User: The only tryptophan in my target, a VOC domain-containing protein, sits on a loop in the site facing a 65-residue minibinder.

Target: MSPQTNIINWFEIPVSDMARAKHFYETIFGIEMYEETIAGTQMAYFPGEPGSGKVSGALALSPDHKPTADGVVVYLNANPAMNPIMDKVTEAGGTVLMPRTLITPEIGYMAFFFDTEGNKMALHSTEGIHIPIHDMESVIGGE

Starting binder: SYSSPVRFQGRLALWIVYQQASPKHPLAKEAVRKIKEAADDPNLSEAEIIQRMIDIVKEFLRKLQ

Predicted starting complex, target first:
Amino acid sequence: MSPQTNIINWFEIPVSDMARAKHFYETIFGIEMYEETIAGTQMAYFPGEPGSGKVSGALALSPDHKPTADGVVVYLNANPAMNPIMDKVTEAGGTVLMPRTLITPEIGYMAFFFDTEGNKMALHSTEGIHIPIHDMESVIGGE
Amino acid sequence: SYSSPVRFQGRLALWIVYQQASPKHPLAKEAVRKIKEAADDPNLSEAEIIQRMIDIVKEFLRKLQ
Repeated sequence: MSPQTNIINWFEIPVSDMARAKHFYETIFGIEMYEETIAGTQMAYFPGEPGSGKVSGALALSPDHKPTADGVVVYLNANPAMNPIMDKVTEAGGTVLMPRTLITPEIGYMAFFFDTEGNKMALHSTEGIHIPIHDMESVIGGE
Repeated sequence: SYSSPVRFQGRLALWIVYQQASPKHPLAKEAVRKIKEAADDPNLSEAEIIQRMIDIVKEFLRKLQ
């Protein structure tokens, strides 16, 4: 691993009810997930292009991995716009924990929710909104 | 029900196939069908199922070249 590579290559979100969870993520992201079952494990894959080098993931229903509110928090990519996603969370059966919130102009926005399975999830987006820190902080440094 | 090693091998096999080809690709569909058939074959032991899945993935990768 180096600073020139992503630290994460793949992620899995554990679920208790695949139909409910698949519907939730398809609804909030406006996507179609590809479902496959093998050896008693149900999977639903987020869209991704093979060989692209982009990180993707899946929903997994398996006895080996259970939903939890206290697990690793994954920040899913909400670009180009977070609010179209967040506006659907409640209607899709999740719970908004923190609405779209500015971190800084340079970093962008974050939000938190519980999915239908009880996992704590996050979103991040830059959305192209940028207020250069230089314009706000150049005087503070006593130049 | 399936053992943890068989469940693991099935997930790994799917991951390898779908990292290399779209789920709609004819070779991916064929490989996944064979993997599912091996997993459900009542005449195979656990070790035979795992080996069959490995062999199916190897053949898929060869055909994809």

How do they meet?

Reply: All structures and binding effects here are computed predictions, not laboratory measurements. On the binder's first helix, Trp15 rests against target Trp10, Leu14 against target Glu36 and Ile38, and Tyr18 against target Tyr34 and Tyr45. Binder Arg7 and Arg11 form salt bridges with target Asp64 and Glu12, respectively. The second helix also covers target Glu36 and Ile38. From here on, residues are the binder's unless marked as the target's.

User: Evaluate the effect on affinity of phenylalanine in place of Tyr2.

Reply: Predicted affinity decreases. Tyr2, on the opening loop, lies against target Ala39 and Gly40. Its hydroxyl may matter, but the mutant cannot be placed reliably enough to show why.

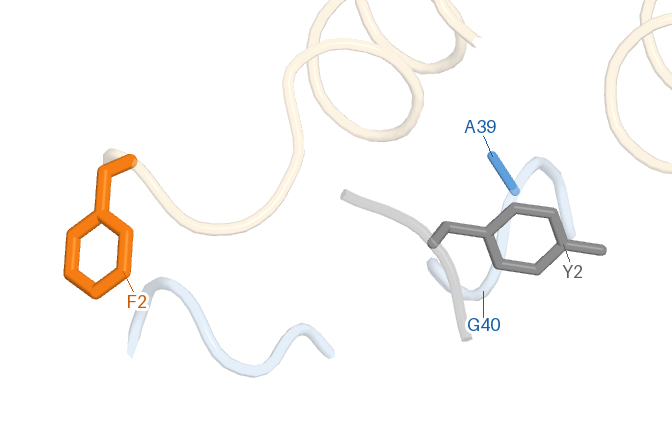
Phenylalanine (orange) in place of Tyr2 (gray), overlaid on the earlier pose, with target Ala39 and Gly40 (blue). These views use one predicted model apiece and draw its polar contacts as dashes; the text counts only contacts that most of the models share.

User: Is threonine in place of Lys36, with glutamine in place of Ala39, deleterious?

Reply: Yes, severely so in the prediction. On the second helix, Lys36 pairs with target Glu36 and touches target Ile38, while Ala39 meets target Ala39. The mutant's pose is uncertain; lost charge pairing, crowding or both could be responsible.

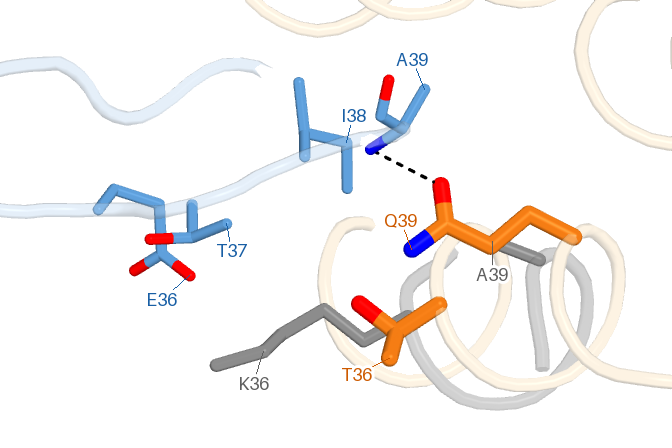
Threonine in place of Lys36 and glutamine in place of Ala39, with target Glu36 through Ala39.

User: Would leucine in place of Ile35 strengthen the grip?

Reply: Yes, it strengthens modelled binding. This second-helix position loses most of its contact with target Ile38, but Met53 on the third helix now reaches that residue, and Tyr18 meets target Glu36. Moving the side chain's branch may let its neighbours settle closer. Leu35 is carried forward.

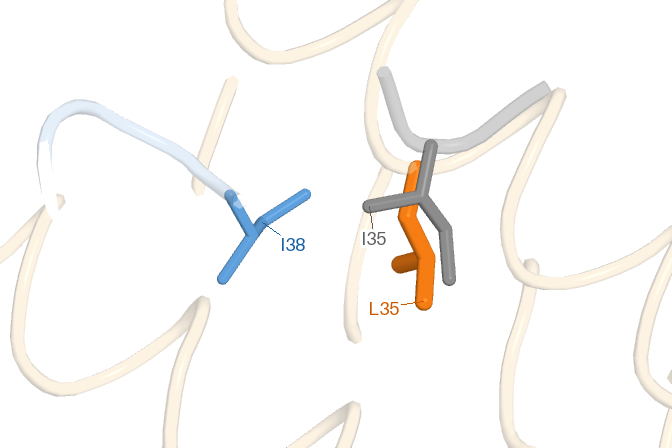
Leucine in place of Ile35, with target Ile38.

User: Should I expect serine in place of Gln20 to boost binding?

Reply: No, expect a steep decline from the best design so far. Either first-helix residue only grazes target Pro50, though Tyr18 loses its packing against target Glu36. Serine's lower helix propensity may be the cause.

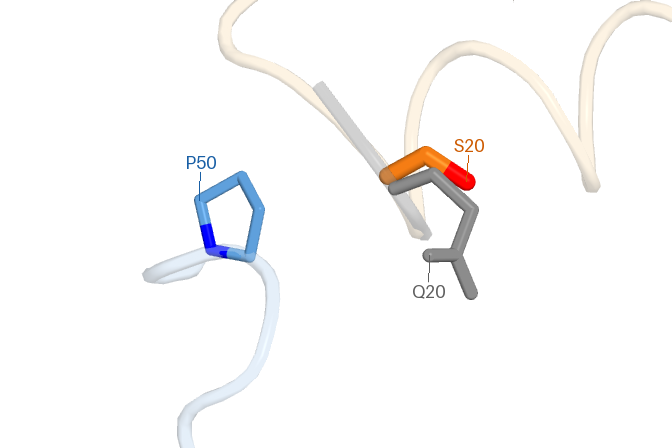
Serine in place of Gln20, with target Pro50.

User: Comment on whether arginine in place of Trp15 favours or disfavours binding.

Reply: It favours predicted binding. Arginine still lies against target Trp10, plausibly because a positive charge suits an aromatic ring. Ser4 also gains a hydrogen bond to target Asp64, and Arg11 reaches target Met43. Arg15 joins Leu35 in the best design so far.

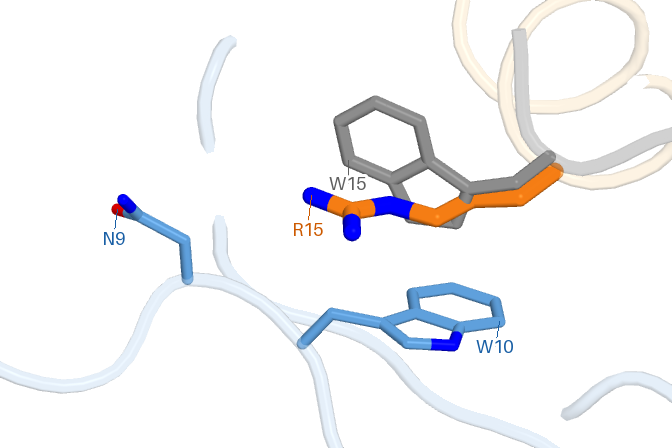
Arginine in place of Trp15, with target Asn9 and Trp10.

User: Evaluate asparagine in place of Ser4 together with alanine in place of Leu14.

Reply: Computed affinity decreases sharply. These first-helix replacements put at risk both the hydrogen bond to target Asp64 and the packing against target Glu36 and Ile38. No dependable pose emerges, and this mutant alone cannot separate their effects.

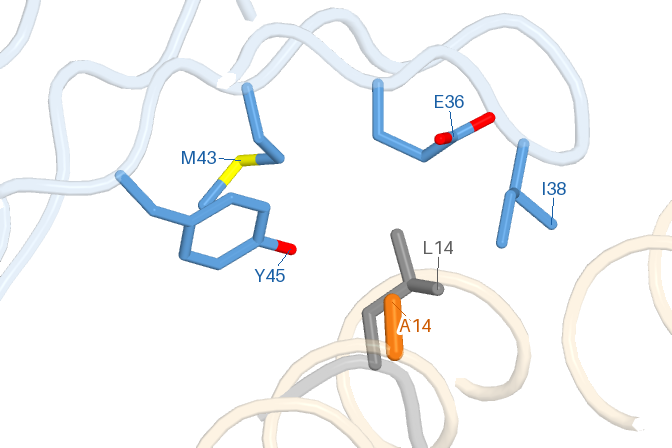
Alanine in place of Leu14, with target Glu36, Ile38, Met43 and Tyr45.

User: Is lysine in place of Tyr18 deleterious?

Reply: Yes, it is predicted to be. Tyr18 touches target Tyr34, Glu36 and Tyr45 and hydrogen-bonds to that glutamate. Lysine keeps only target Tyr45 and adds a hydrogen bond to the backbone of target Phe46, while Arg11 loses a salt bridge to target Asp64. A slender chain probably covers this patch less well than a ring.

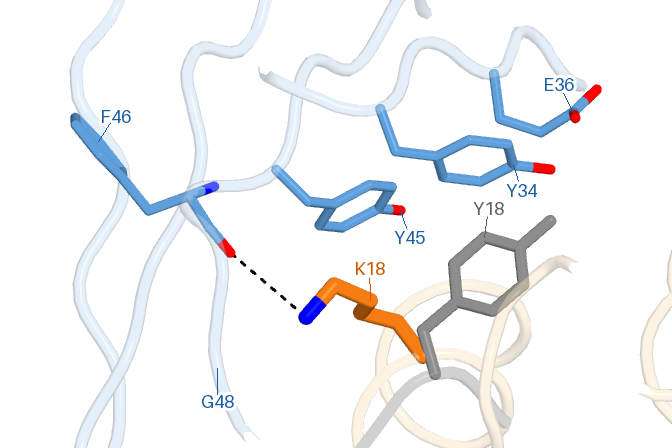
Lysine in place of Tyr18, with target Tyr34, Glu36, Tyr45 and Phe46.

User: Would valine in place of Leu14 strengthen the grip?

Reply: No, modelled binding stays roughly level. Valine keeps target Ile38 and trades target Glu36 for target Tyr45, while Arg11 leaves target Thr41 and Met53 leaves target Ile38. A smaller hydrophobic residue seems adequate, but Leu14 stays.

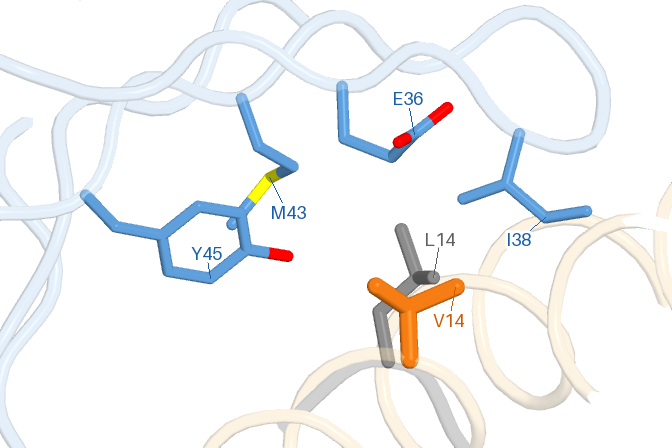
Valine in place of Leu14, with target Glu36, Ile38 and Tyr45.

User: Should I expect a boost from asparagine in place of Ser4 alone?

Reply: No, expect a large decline. The hydrogen bond to target Asp64 disappears, as do Arg11's bridge to it and Tyr2's contacts with target Ala39 and Gly40. Serine's short hydroxyl side chain may position this end of the binder. This replacement could account for the earlier paired decline, leaving the effect of Ala14 unknown.

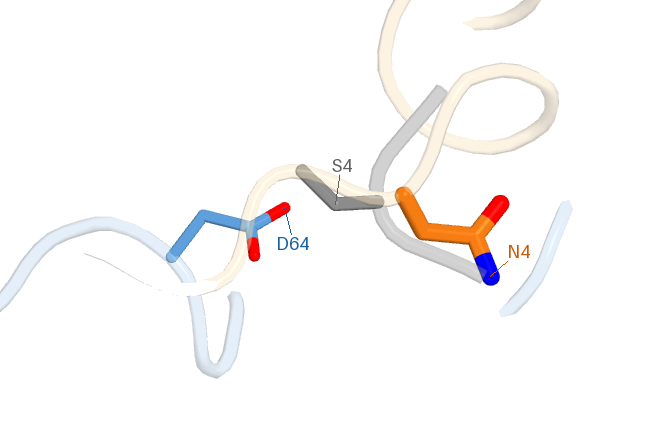
Asparagine in place of Ser4, with target Asp64.

User: Comment on aspartate in place of Phe8 together with aspartate in place of Glu46.

Reply: The pair favours binding in the prediction. The contacts do not explain why: neither original residue steadily touches the target, nor does Asp46 on the third helix. Asp8, on the first, even sits near the like charge of target Asp64, and Arg11 loses its bridge to that residue. Both replacements are carried forward, with neither credited alone.

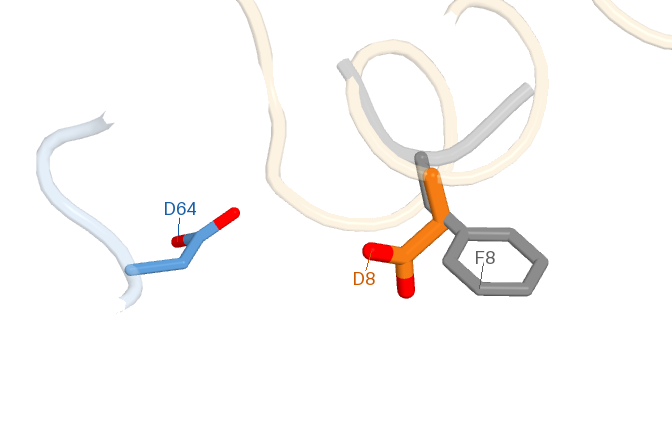
Aspartate in place of Phe8, with target Asp64.

User: Evaluate the effect of lysine in place of Asn43.

Reply: There is no discernible effect on predicted affinity. Neither residue at this loop position makes lasting contact with the target, which probably explains why the added charge matters little. Asn43 stays.

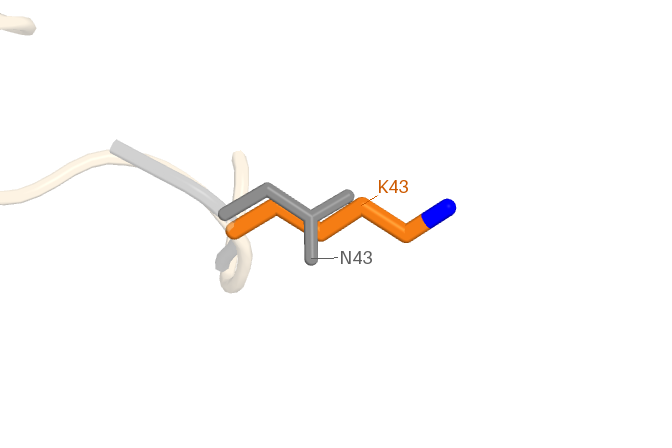
Lysine in place of Asn43, with no target residue near enough to draw.

User: Is glutamate in place of Gln19 deleterious?

Reply: No, it is modelled as neutral. This first-helix position hydrogen-bonds to target Gly51 backbone to backbone, which either residue can do. Gln19 is retained.

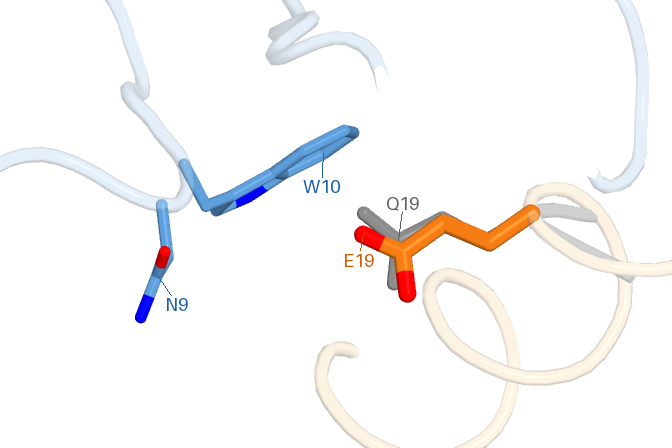
Glutamate in place of Gln19, with target Asn9 and Trp10.

User: Would phenylalanine in place of Ala21 strengthen the grip?

Reply: No, it weakens the predicted grip. Both residues merely brush target Pro50 from the loop after the first helix. The ring adds bulk without gaining packing, but the contacts offer no clear cause for the decline.

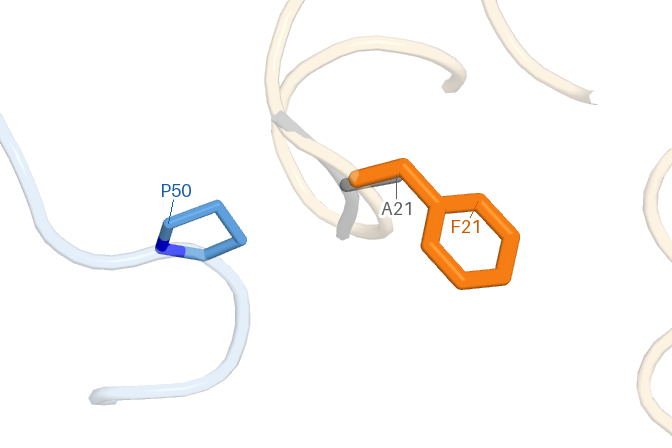
Phenylalanine in place of Ala21, with target Pro50.

User: Should I expect a boost from leucine in place of Tyr2 plus lysine in place of Arg7?

Reply: No, expect a large decline. Leucine keeps target Ala39 but loses target Gly40. Lysine keeps the salt bridge to target Asp64 but loses arginine's packing on target Pro63, and Asp8 no longer sits near that aspartate. Shape seems to matter beyond hydrophobicity and charge, though either replacement could be responsible.

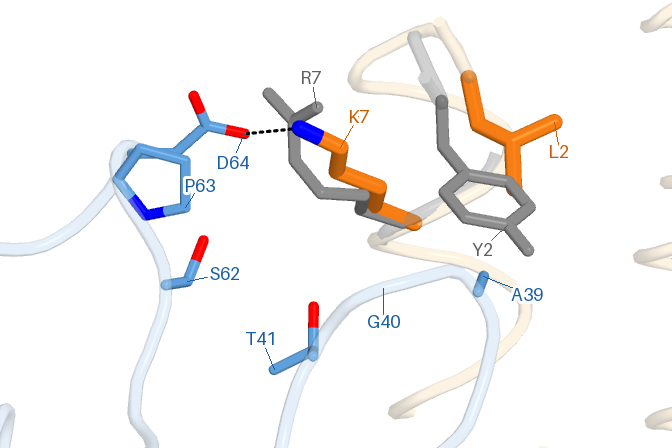
Leucine in place of Tyr2 and lysine in place of Arg7, with target Ala39, Gly40, Pro63 and Asp64.

User: Comment on whether serine in place of Arg15, with tyrosine in place of Ser22, favours or disfavours binding.

Reply: It is predicted to do neither. Serine keeps target Trp10 and adds packing and hydrogen bonds with target Tyr45. In the loop, where Ser22 only skims target Pro50, tyrosine rests on it and hydrogen-bonds to target Glu49. Arg11 gains packing against target Glu12, and Leu14 against target Met43 and Tyr45. These gains may just offset losing arginine; neither replacement is kept.

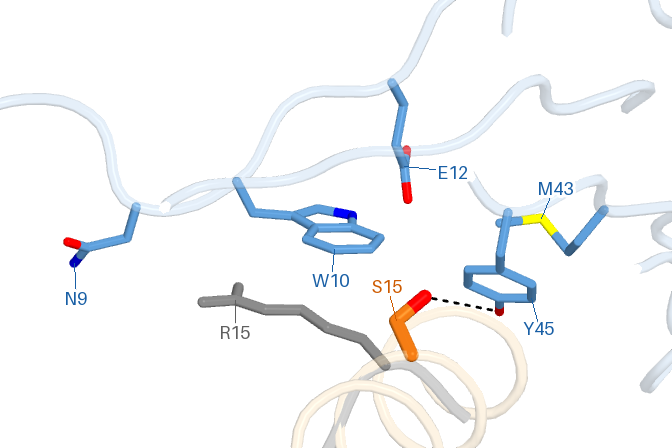
Serine in place of Arg15, with target Trp10 and Tyr45.

User: Evaluate aspartate in place of Arg11 together with leucine in place of Arg15.

Reply: Computed affinity decreases greatly. Arg11 pairs with target Glu12 and lies against target Thr41 and Met43, while Arg15 covers target Trp10. Aspartate could repel the glutamate, and leucine offers the ring no positive charge, but the mutant's pose is unreliable and neither effect is isolated.

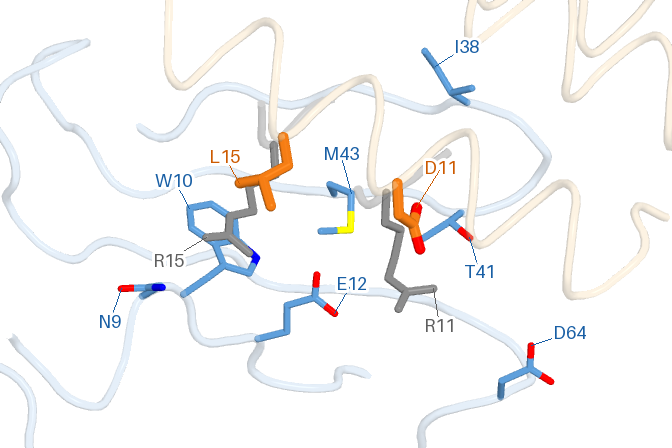
Aspartate in place of Arg11 and leucine in place of Arg15, with target Trp10, Glu12, Thr41 and Met43.

User: Is threonine in place of Val32 deleterious?

Reply: No, the prediction is neutral. Similar in shape to valine, threonine preserves this second-helix contact with target Glu36, although Tyr18 loses its hydrogen bond there. Val32 stays.

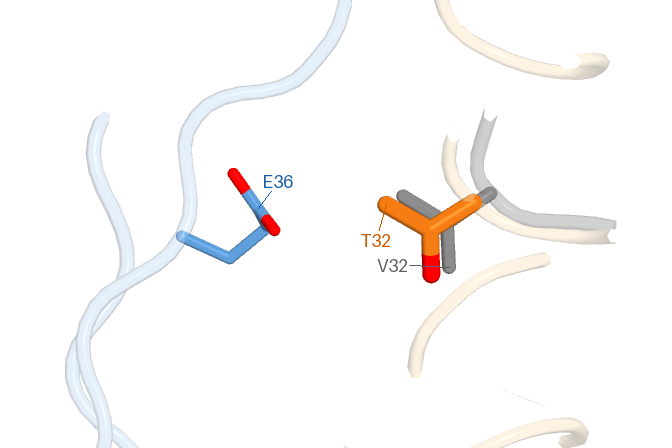
Threonine in place of Val32, with target Glu36.

User: Would phenylalanine in place of Tyr18 strengthen the grip?

Reply: No, modelled binding stays about where it is. The hydrogen bond to target Glu36 goes, but the ring still covers target Tyr34, Glu36 and Tyr45, suggesting that it matters more than the hydroxyl. Tyr18 remains.

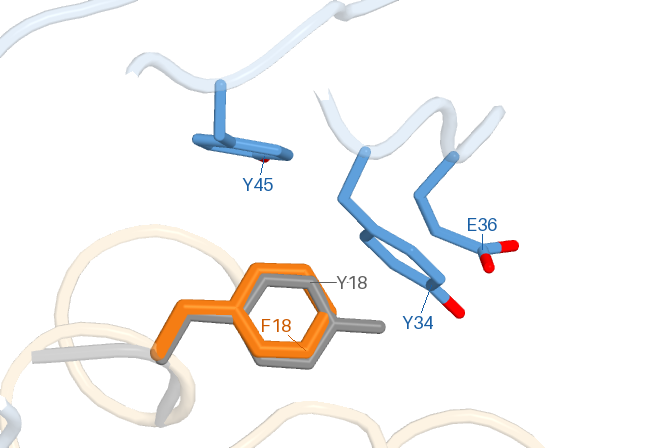
Phenylalanine in place of Tyr18, with target Tyr34, Glu36 and Tyr45.

User: Which design ranks best overall?

Reply: The one with leucine in place of Ile35, arginine in place of Trp15, and aspartate in place of both Phe8 and Glu46. It is predicted to bind far better than the start, with a confidently modelled interface.

Its sequence: SYSSPVRDQGRLALRIVYQQASPKHPLAKEAVRKLKEAADDPNLSDAEIIQRMIDIVKEFLRKLQ

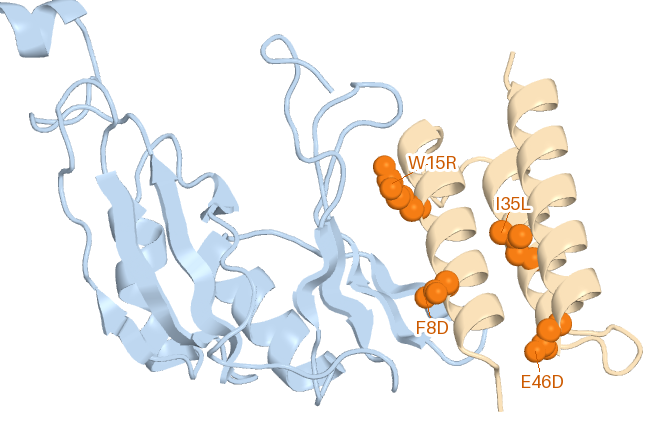
The whole final complex, with the target pale blue, the binder pale orange and side chains that differ from the start as orange spheres.

User: What does this target want from a binder?

Reply: The predictions favour a first helix with a small hydrogen-bonding Ser4 for target Asp64, and arginines at 7, 11 and 15 for target Asp64, Glu12 and Trp10, respectively. They favour a hydrophobic leucine or valine at 14 against target Ile38, and an aromatic ring at 18 against target Tyr34 and Tyr45.

Around that helix, the preferred design has Tyr2 over target Ala39 and Gly40, Leu35 with Met53 reaching target Ile38, Lys36 paired with target Glu36, and a small Ala39. Support for Arg7, Arg11, Lys36, Ala39, Asp8 and Asp46 comes only from paired replacements, so their individual worth is less certain.

The predictions disfavour phenylalanine at 2 or 21, asparagine at 4, lysine at 18 and serine at 20. Since positions 20 and 21 hardly touch the target, the interface's edge deserves care too.